The starting design is a 93-residue minibinder that lays its second and third helices, plus a nearby loop, against a largely helical patch of a DUF4376 domain-containing protein from Pasteurellaceae. Nothing here comes from experiment: the structures and the binding effects are all computed.

Target sequence: MRSKINAKRDACVNGGVYVPAIEKWVDTDEKGRATLVEIKADFDLNGKTEENGEPRIFTLICADNTAQPLDFDKFKAVWNAAKTLKEKMFENAYMHKILLEQAENPLEYDWSIGWSQTYEEYQNEQEKSI

Starting binder: GFEEVERLLEELLEVVENDKEPKYPFQKELAEKQLNKMLNILRSYREDPGEESEEEVRRRLLRKVKAMIIFMFFYKPEAIPKLERIQEILENN

Predicted complex (target, then binder):
């Protein structure tokens, strides 16, 4: 039971996040998170503006394979969404494990509540709408 | 006794049900579910104890209360004193 909760947690953490500020799903698997860390490091080193005074822009390939130009403010929204997803899923998993410990029948414990939608689940729902 | 525990649980459930801005919606959902389970245990025991003794019911409730105290640390710490009151009642009877 606990290993199934951890597997669900990890599937959700790696399953993408919707970012309202850019109206796109962003990858949150290992490679997606590494990309966000690289972009953050570049902003930390080089600042928010180019030498010519224009905003520094990074192109992010979103979950639907579209290119999204990100200035610092849009990147921050992406960063915070990914961070919040991970925090929520780890907290939800911990809460379920705490409640599982007091269940009279662990095999009947319902741990279905609190998991974020993945991009794959979102796509499946959109296909039903067609 | 169980009457006071039930009253305190009903007060807690009302507090949770009236929370319109939980940090995460799943915290409220889980709290409501667990509080209702404890209330159902008490109400079922009152109406038809079945095979379970009062002591067995106390032990089941106490385990759930202890878990809920940990849960409320993350969700709604102001609820902890009332849960500790319930724990005290269950441990001393």
């Amino acid at each position: 039971m606990r290993s199934k909760i951890n597997a669900k947690r990890d599937a959700c953490v790696n399953g993408g996040v919707y970012v309202p500020a850019i109206e796109k799903w962003v990858d949150t698997d290992e490679k997606g998170r590494a990309t966000l860390v690289e972009i953050k490091a570049d902003f930390d080193l080089n600042g928010k503006t180019e030498e010519n005074g224009e905003p520094r822009i990074f192109t992010l390939i979103c979950a639907d394979n579209t290119a999204q130009p990100l200035d610092f403010d849009k990147f921050k929204a992406v960063w915070n969404a990914a961070k919040t997803l991970k925090e929520k899923m780890f907290e939800n998993a911990y809460m379920h494990k705490i409640l599982l410990e007091q269940a009279e029948n662990p095999l009947e414990y319902d741990w279905s509540i609190g998991w974020s939608q993945t991009y794959e689940e979102y796509q499946n729902e959109q296909e039903k709408s067609i | 006794g169980f009457e006071e525990v039930e009253r305190l649980l009903e007060e807690l459930l009302e507090v949770v049900e009236n929370d319109k801005e939980p940090k995460y919606p799943f915290q409220k959902e889980l709290a409501e579910k667990q509080l209702n389970k404890m209330l159902n245990i008490l109400r079922s025991y009152r109406e038809d104890p079945g095979e379970e003794s009062e002591e067995e019911v106390r032990r089941r409730l106490l385990r759930k209360v202890k878990a809920m105290i940990i849960f409320m640390f993350f969700y709604k710490p102001e609820a902890i004193p009332k849960l500790e009151r319930i724990q005290e009642i269950l441990e001393n009877n």

At one end of the patch, the binder's loop residue Y24 rests against target K88 and E91. On binder helix 2, F26 sits among target K88, N92 and G114, Q27 hydrogen-bonds to target E91, and L30 meets target H96, L99 and I113. From the same helix, E29 touches target I113, K33 forms a salt bridge with target D110, and Q34 reaches target L99 and Q102.

Binder helix 3 has a polar stretch, where R60, R63 and K64 gather around target E101, Q102 and E104. A nonpolar run follows, with A67 against target Q102 and I70, F71 and F74 covering target Y94, M95, I98 and L99. All edits are to the binder, and each variant is built on and compared with the baseline, meaning the best design so far.

Should F26E, E29K and A67Q be adopted together, the target is predicted to be held far more weakly. The variant has no reliable placement, so its new contacts are unknown. Plausibly a glutamate cannot replace the ring lying against target K88, N92 and G114, but the charge reversal beside target I113 and the added bulk at target Q102 could also contribute. The starting design remains the baseline.

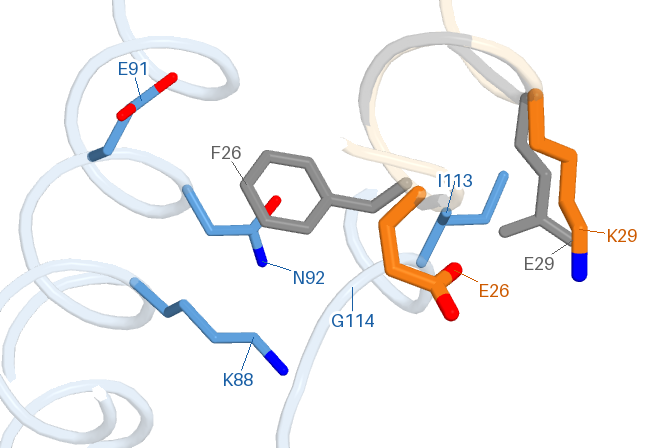
F26E and E29K laid onto the earlier design's pose near target K88, N92, I113 and G114, with old side chains gray, new ones orange and target residues blue. The close-ups each come from a single predicted structure, whose polar contacts are dashed; the discussion ignores those that don't recur across predictions.

Against the baseline, F26H alone is predicted to make a poorer binder, again with an uncertain pose. Histidine keeps a flat ring but is smaller and more polar. That suggests the site between target K88, N92 and G114 prefers the broad nonpolar face of phenylalanine, which stays.

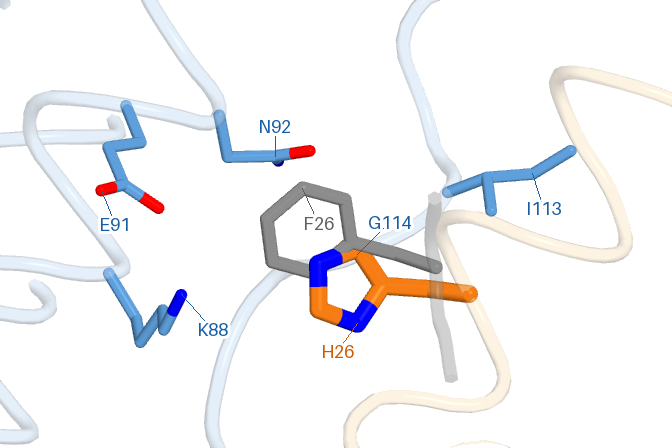
F26H beside target K88, N92 and G114.

Introducing Y24F leaves predicted affinity about the same. This loop position touches target K88 and E91 with either ring, so the tyrosine hydroxyl seems to add little in this pose. The edit is not carried forward.

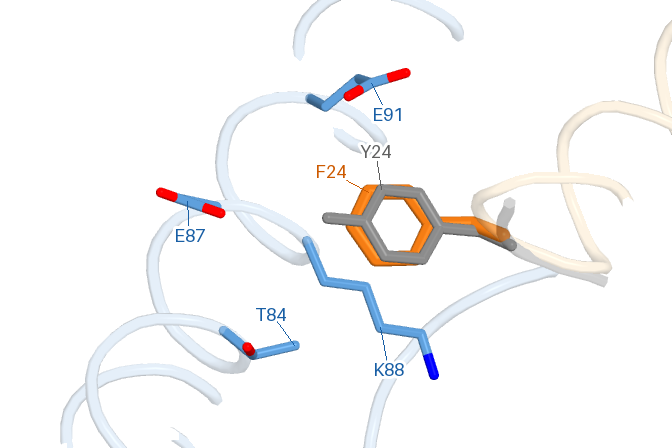
Y24F with target T84, E87, K88 and E91.

Combining F26L, F71M and F74L produces much looser modelled binding than the baseline, with no dependable pose. Three rings go at once, one from the site at target N92 and two from the surface formed by target Y94, M95 and L99. All the replacements are hydrophobic, so shape probably matters as well as greasiness, though no single edit can be blamed.

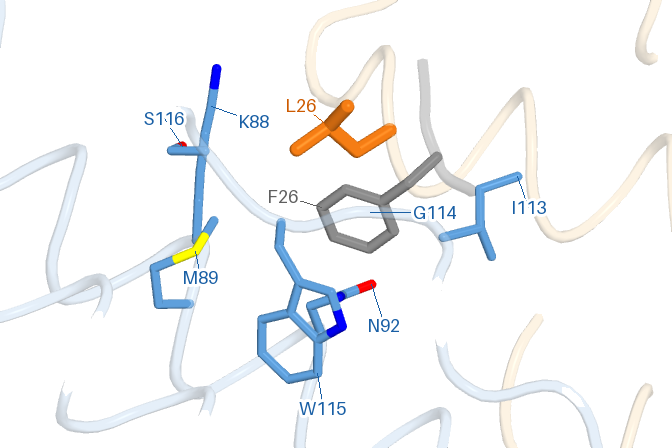
F26L among target K88, N92, G114 and W115.

With E29L, the target is expected to be held more weakly. The original glutamate on helix 2 lies against target I113, whereas the leucine only grazes it. Pairing leucine with isoleucine sounds attractive, but a nonpolar side chain gains little unless it actually settles against its neighbour. The binder keeps E29.

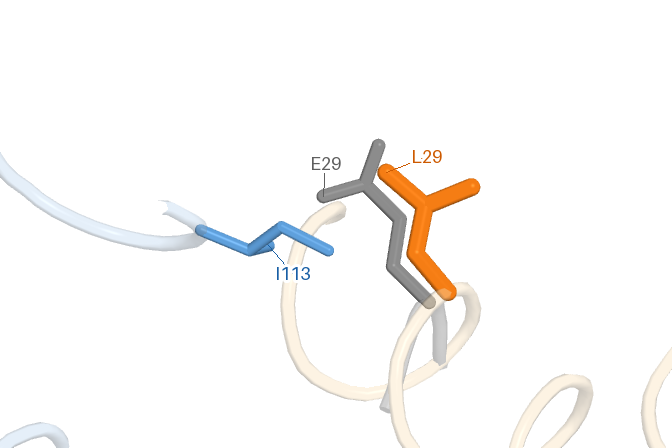
E29L next to target I113.

F26D, R63E and I70S together are predicted to make a far poorer binder, which cannot be placed with confidence. They put a short acid in the ring's site, reverse the charge of an arginine that bonded to the backbone of target E101, and shrink the side chain covering target I98. Any of these could be costly.

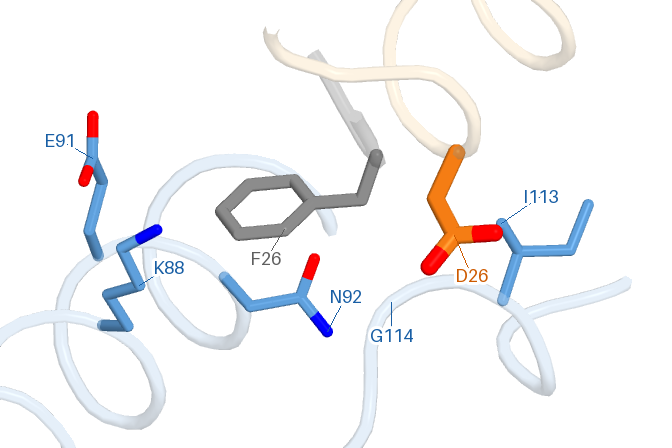
F26D near target K88, E91 and N92.

Introducing E29Q, Q34L and K64L lowers computed affinity and leaves the pose in doubt. In the baseline, binder Q34 and K64 both hydrogen-bond to target Q102, and the lysine also pairs with target E104. Leucine can do neither job, which is a likely explanation, although E29Q is not tested separately.

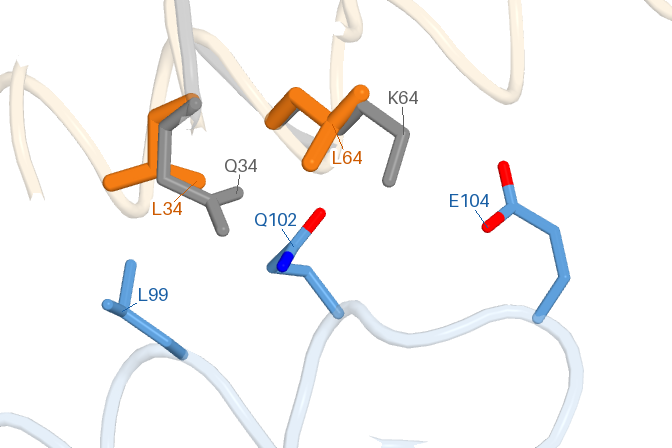
Q34L and K64L laid onto the earlier design's pose, with target L99, Q102 and E104.

Q27Y, compared with the baseline, produces far looser predicted binding. The glutamine on helix 2 donates a hydrogen bond to target E91, and with tyrosine no convincing complex emerges. Tyrosine can donate too, but its hydroxyl sits beyond a rigid ring that probably does not fit here.

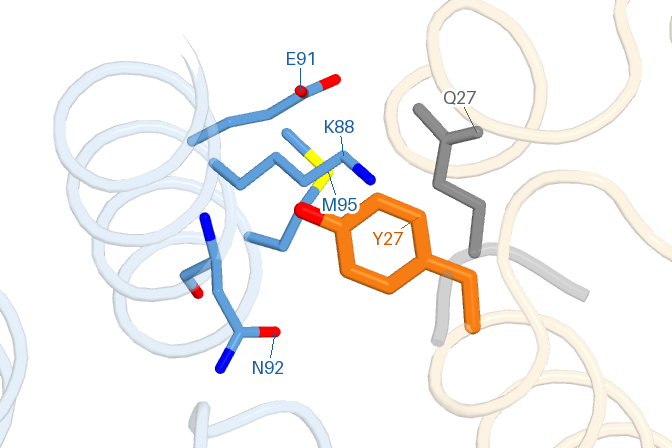
Q27Y with target K88, E91, N92 and M95.

Should A67S be adopted, the target is predicted to be held about equally tightly. Alanine and serine both rest against target Q102 from helix 3, so an added hydroxyl appears tolerated without earning anything. The baseline retains alanine.

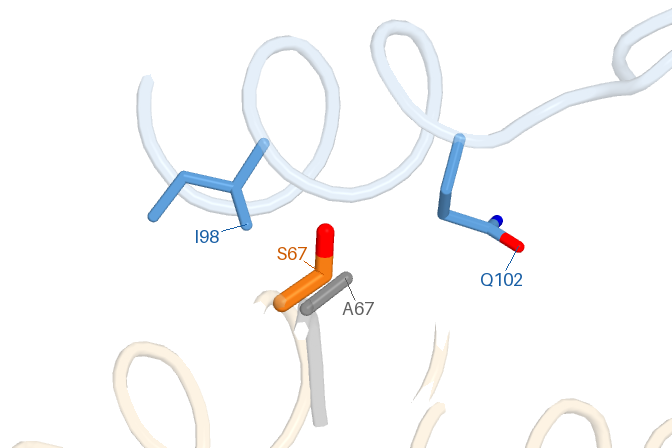
A67S beside target I98 and Q102.

Y24Q, F26H and K64L are predicted to leave a much poorer binder with no settled pose. Both rings touching target K88 are replaced, and the lysine that bonds to target Q102 and E104 is gone. F26H is already unfavorable alone, and the larger drop here suggests that one or both of its companions add to the cost.

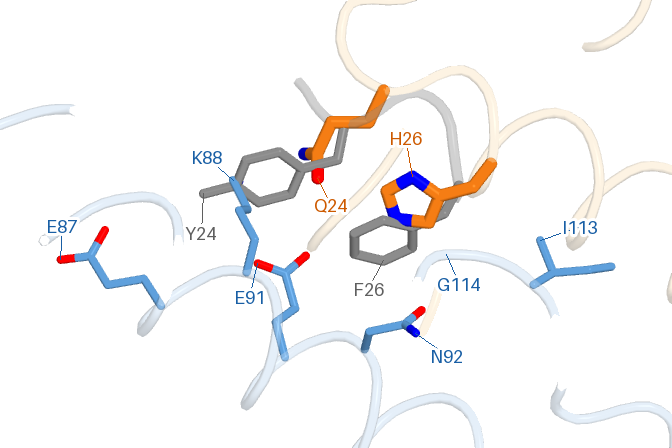
F26H and Y24Q near target E87, K88, E91 and N92.

Introducing P22A and Q27W sharply decreases modelled affinity, and the binder's position becomes uncertain. Binder P22 makes no consistent target contact, though it may stiffen its loop. The tryptophan is the likelier culprit, since it echoes Q27Y by putting a large ring where a slim amide bonded to target E91.

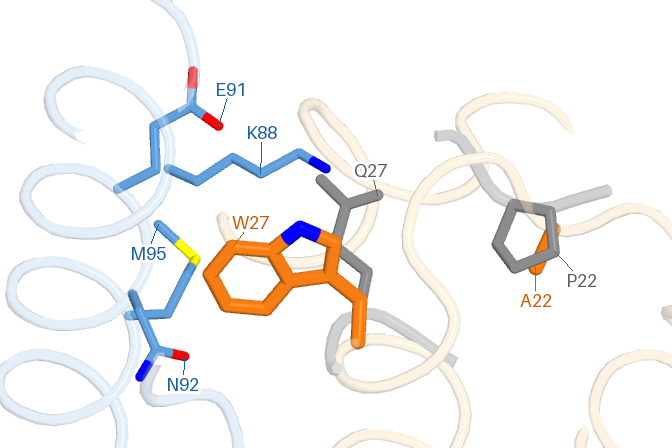
Q27W and P22A with target K88, E91, N92 and M95.

F26I, R60Q and R63K produce far looser computed binding, without a trustworthy pose. Isoleucine branches near the backbone and cannot offer a flat face to target K88 and N92. Glutamine cannot keep the salt bridge to target E104, and lysine may not reproduce the bond to the target E101 backbone. These effects cannot be separated.

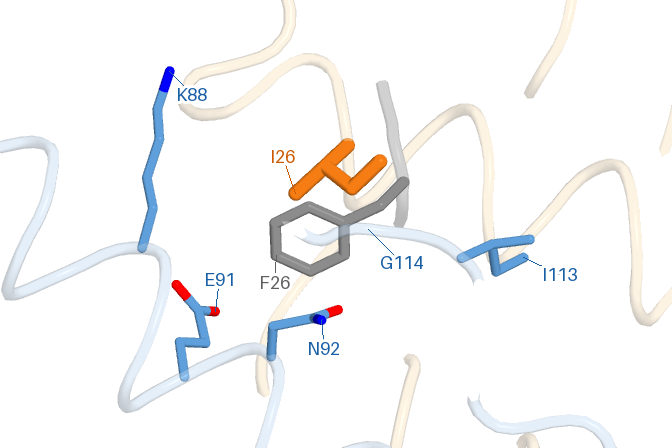
F26I among target K88, N92 and G114.

With L30F, I70G and F74Y, the target is expected to be held much more weakly, and no clear binding mode appears. Phenylalanine may crowd the space bounded by target H96, L99 and I113. Glycine gives up the side chain on target I98 and tends to destabilize helices, while tyrosine adds a polar group near target Y94 and M95. The baseline is still the starting design.

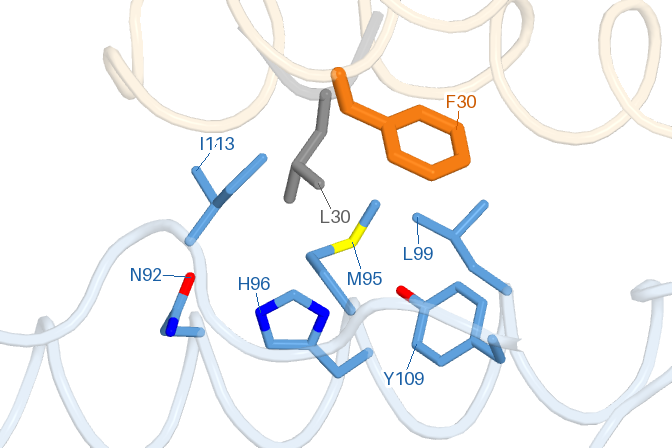
L30F surrounded by target M95, H96, L99 and I113.

Against the baseline, E51A, F71V and Q87E are predicted to make a better binder, and all three are carried forward. Only binder position 71 touches the target steadily: phenylalanine met target M95 and L99, while valine keeps just the latter. Elsewhere, binder K23 gains a salt bridge to target E87, and binder Y24 leaves target E91 to touch target T84 and hydrogen-bond to target E87. Binder A67 loses contact with target Q102.

The smaller valine may let the binder settle differently and engage its loop more fully. However, E51A in another loop and Q87E on helix 4 could act through the fold or charge distribution, so the credit belongs to the set.

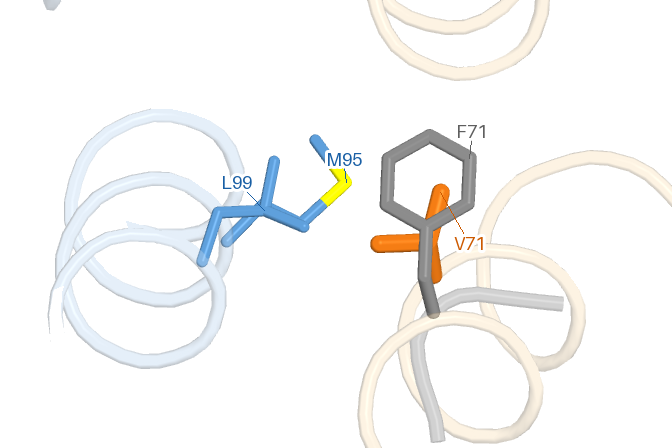
F71V against target M95 and L99.

Introducing I70K increases predicted affinity and gives the next baseline. Lysine lies against target I98 just as isoleucine did, and binder A67 regains its contact with target Q102. Presumably the lysine's carbon chain supplies the packing while its charged tip stays in water. No new salt bridge appears, so the contacts explain the gain only partly.

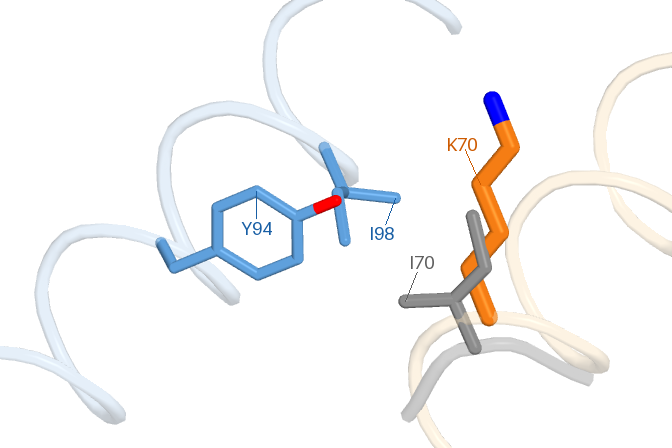
I70K beside target Y94 and I98.

E29L, K33T and A67R, compared with this baseline, produce much looser modelled binding and no reliable placement. E29L was unfavorable by itself, and threonine cannot maintain the lysine's salt bridge to target D110. Arginine may also be too large for a spot by target Q102 that accepts alanine or serine. None is kept.

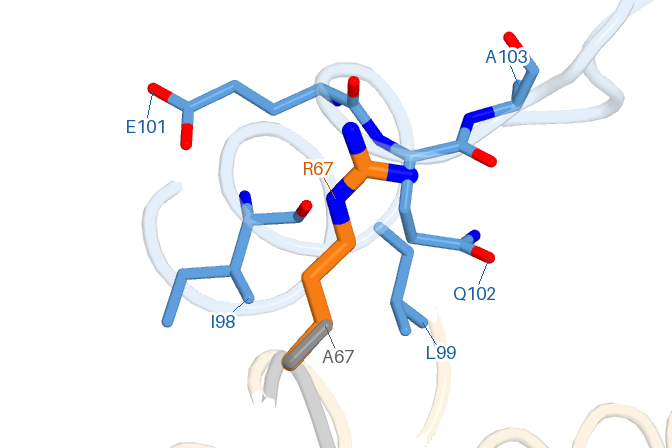
A67R laid onto the earlier design's pose, near target I98, E101 and Q102.

Should F73E and F74L be adopted, the target is predicted to be held more tightly, so both join the baseline. On helix 3, leucine touches the same target residues as the ring it replaces, by now E91, Y94 and M95. Binder position 73 has no lasting contact before or after, while binder F26 picks up target E91.

These small shifts do not show which edit helps. F74L also appeared in an earlier variant that fared very badly, a reminder that a failed combination does not condemn each of its members.

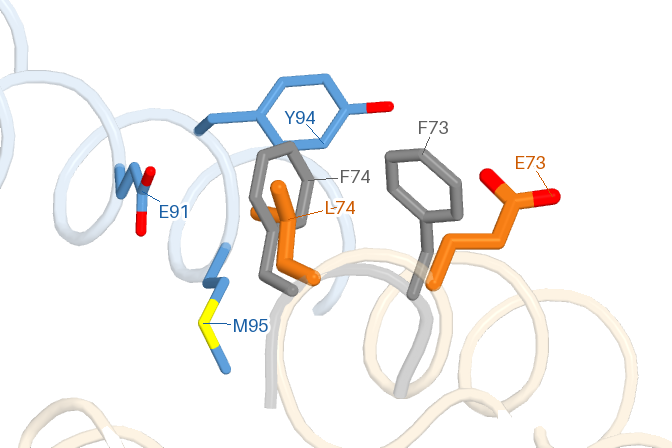
F74L and F73E with target E91, Y94 and M95.

F26L, K64R and L74M are predicted to make a far poorer binder whose pose is unresolved, and they are dropped. Each looks conservative, yet leucine removes the ring now touching target K88, E91, N92 and G114. Arginine changes the bonding geometry offered to target Q102 and E104, and methionine is more flexible than leucine. The ring is a natural suspect, as every variant replacing it loses ground, but it is not isolated here.

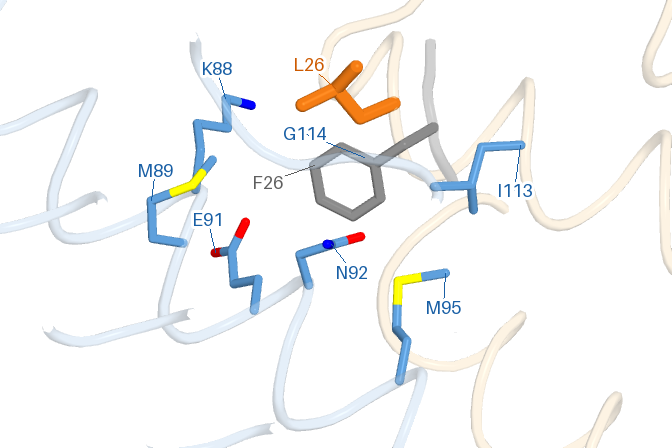
F26L near target K88, E91, N92 and G114.

Introducing Y24F, Q27D and K64Q greatly decreases computed affinity. Phenylalanine still touches the target but cannot hydrogen-bond to target E87, so the hydroxyl that seemed dispensable earlier may matter now. Aspartate keeps the contact with target M95 but trades a hydrogen bond to target E91 for a like charge close by. Glutamine at binder position 64 holds neither target Q102 nor E104.

The changes spread: binder K23 loses its salt bridge, by this stage with target E91, binder F26 also lets go of target E91, and binder Q34 no longer bonds to target Q102. A new bond from binder R63 to the target Q102 backbone apparently cannot compensate, and the baseline stands.

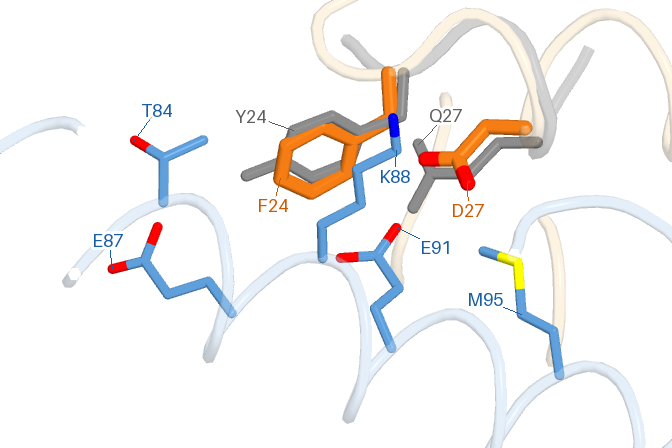
Y24F and Q27D with target T84, E87, K88, E91 and M95.

The best design overall carries E51A, I70K, F71V, F73E, F74L and Q87E. It is predicted to bind far better than the start, with a confidently modelled interface.

Final binder: GFEEVERLLEELLEVVENDKEPKYPFQKELAEKQLNKMLNILRSYREDPGAESEEEVRRRLLRKVKAMIKVMELYKPEAIPKLERIEEILENN

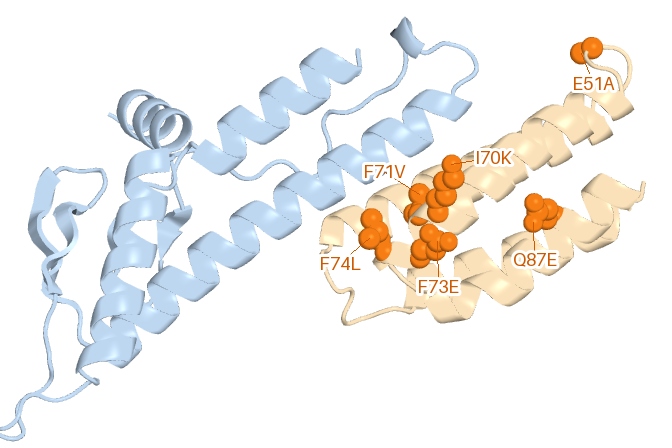
The final complex, with the target pale blue, the binder pale orange and side chains that differ from the start as orange spheres.

For this target, the predictions favor a nonpolar centre with specific polar partners on either side. At one end, they favor phenylalanine at binder position 26, against target K88, N92 and G114, and glutamine at 27, bonded to target E91. Single edits support both choices. In the final pose, the binder's loop adds K23 paired with target E91 and Y24 bonded to target E87.

In the centre, the favored binder covers target Y94, M95 and L99 with moderately sized aliphatic side chains at L30, V71 and L74. It has lysine at 70 over target I98, a small residue at 67, and glutamate rather than leucine at 29. Its other polar contacts are K33 with target D110, Q34 and K64 with target Q102, and R60 and K64 with target E104, though the evidence for these comes from combined edits.

The predictions argue against replacing binder F26 or putting a large ring at binder position 27. Less directly, they also disfavor an acid facing target E91 and the loss of the donors and positive charges around target Q102 and E104.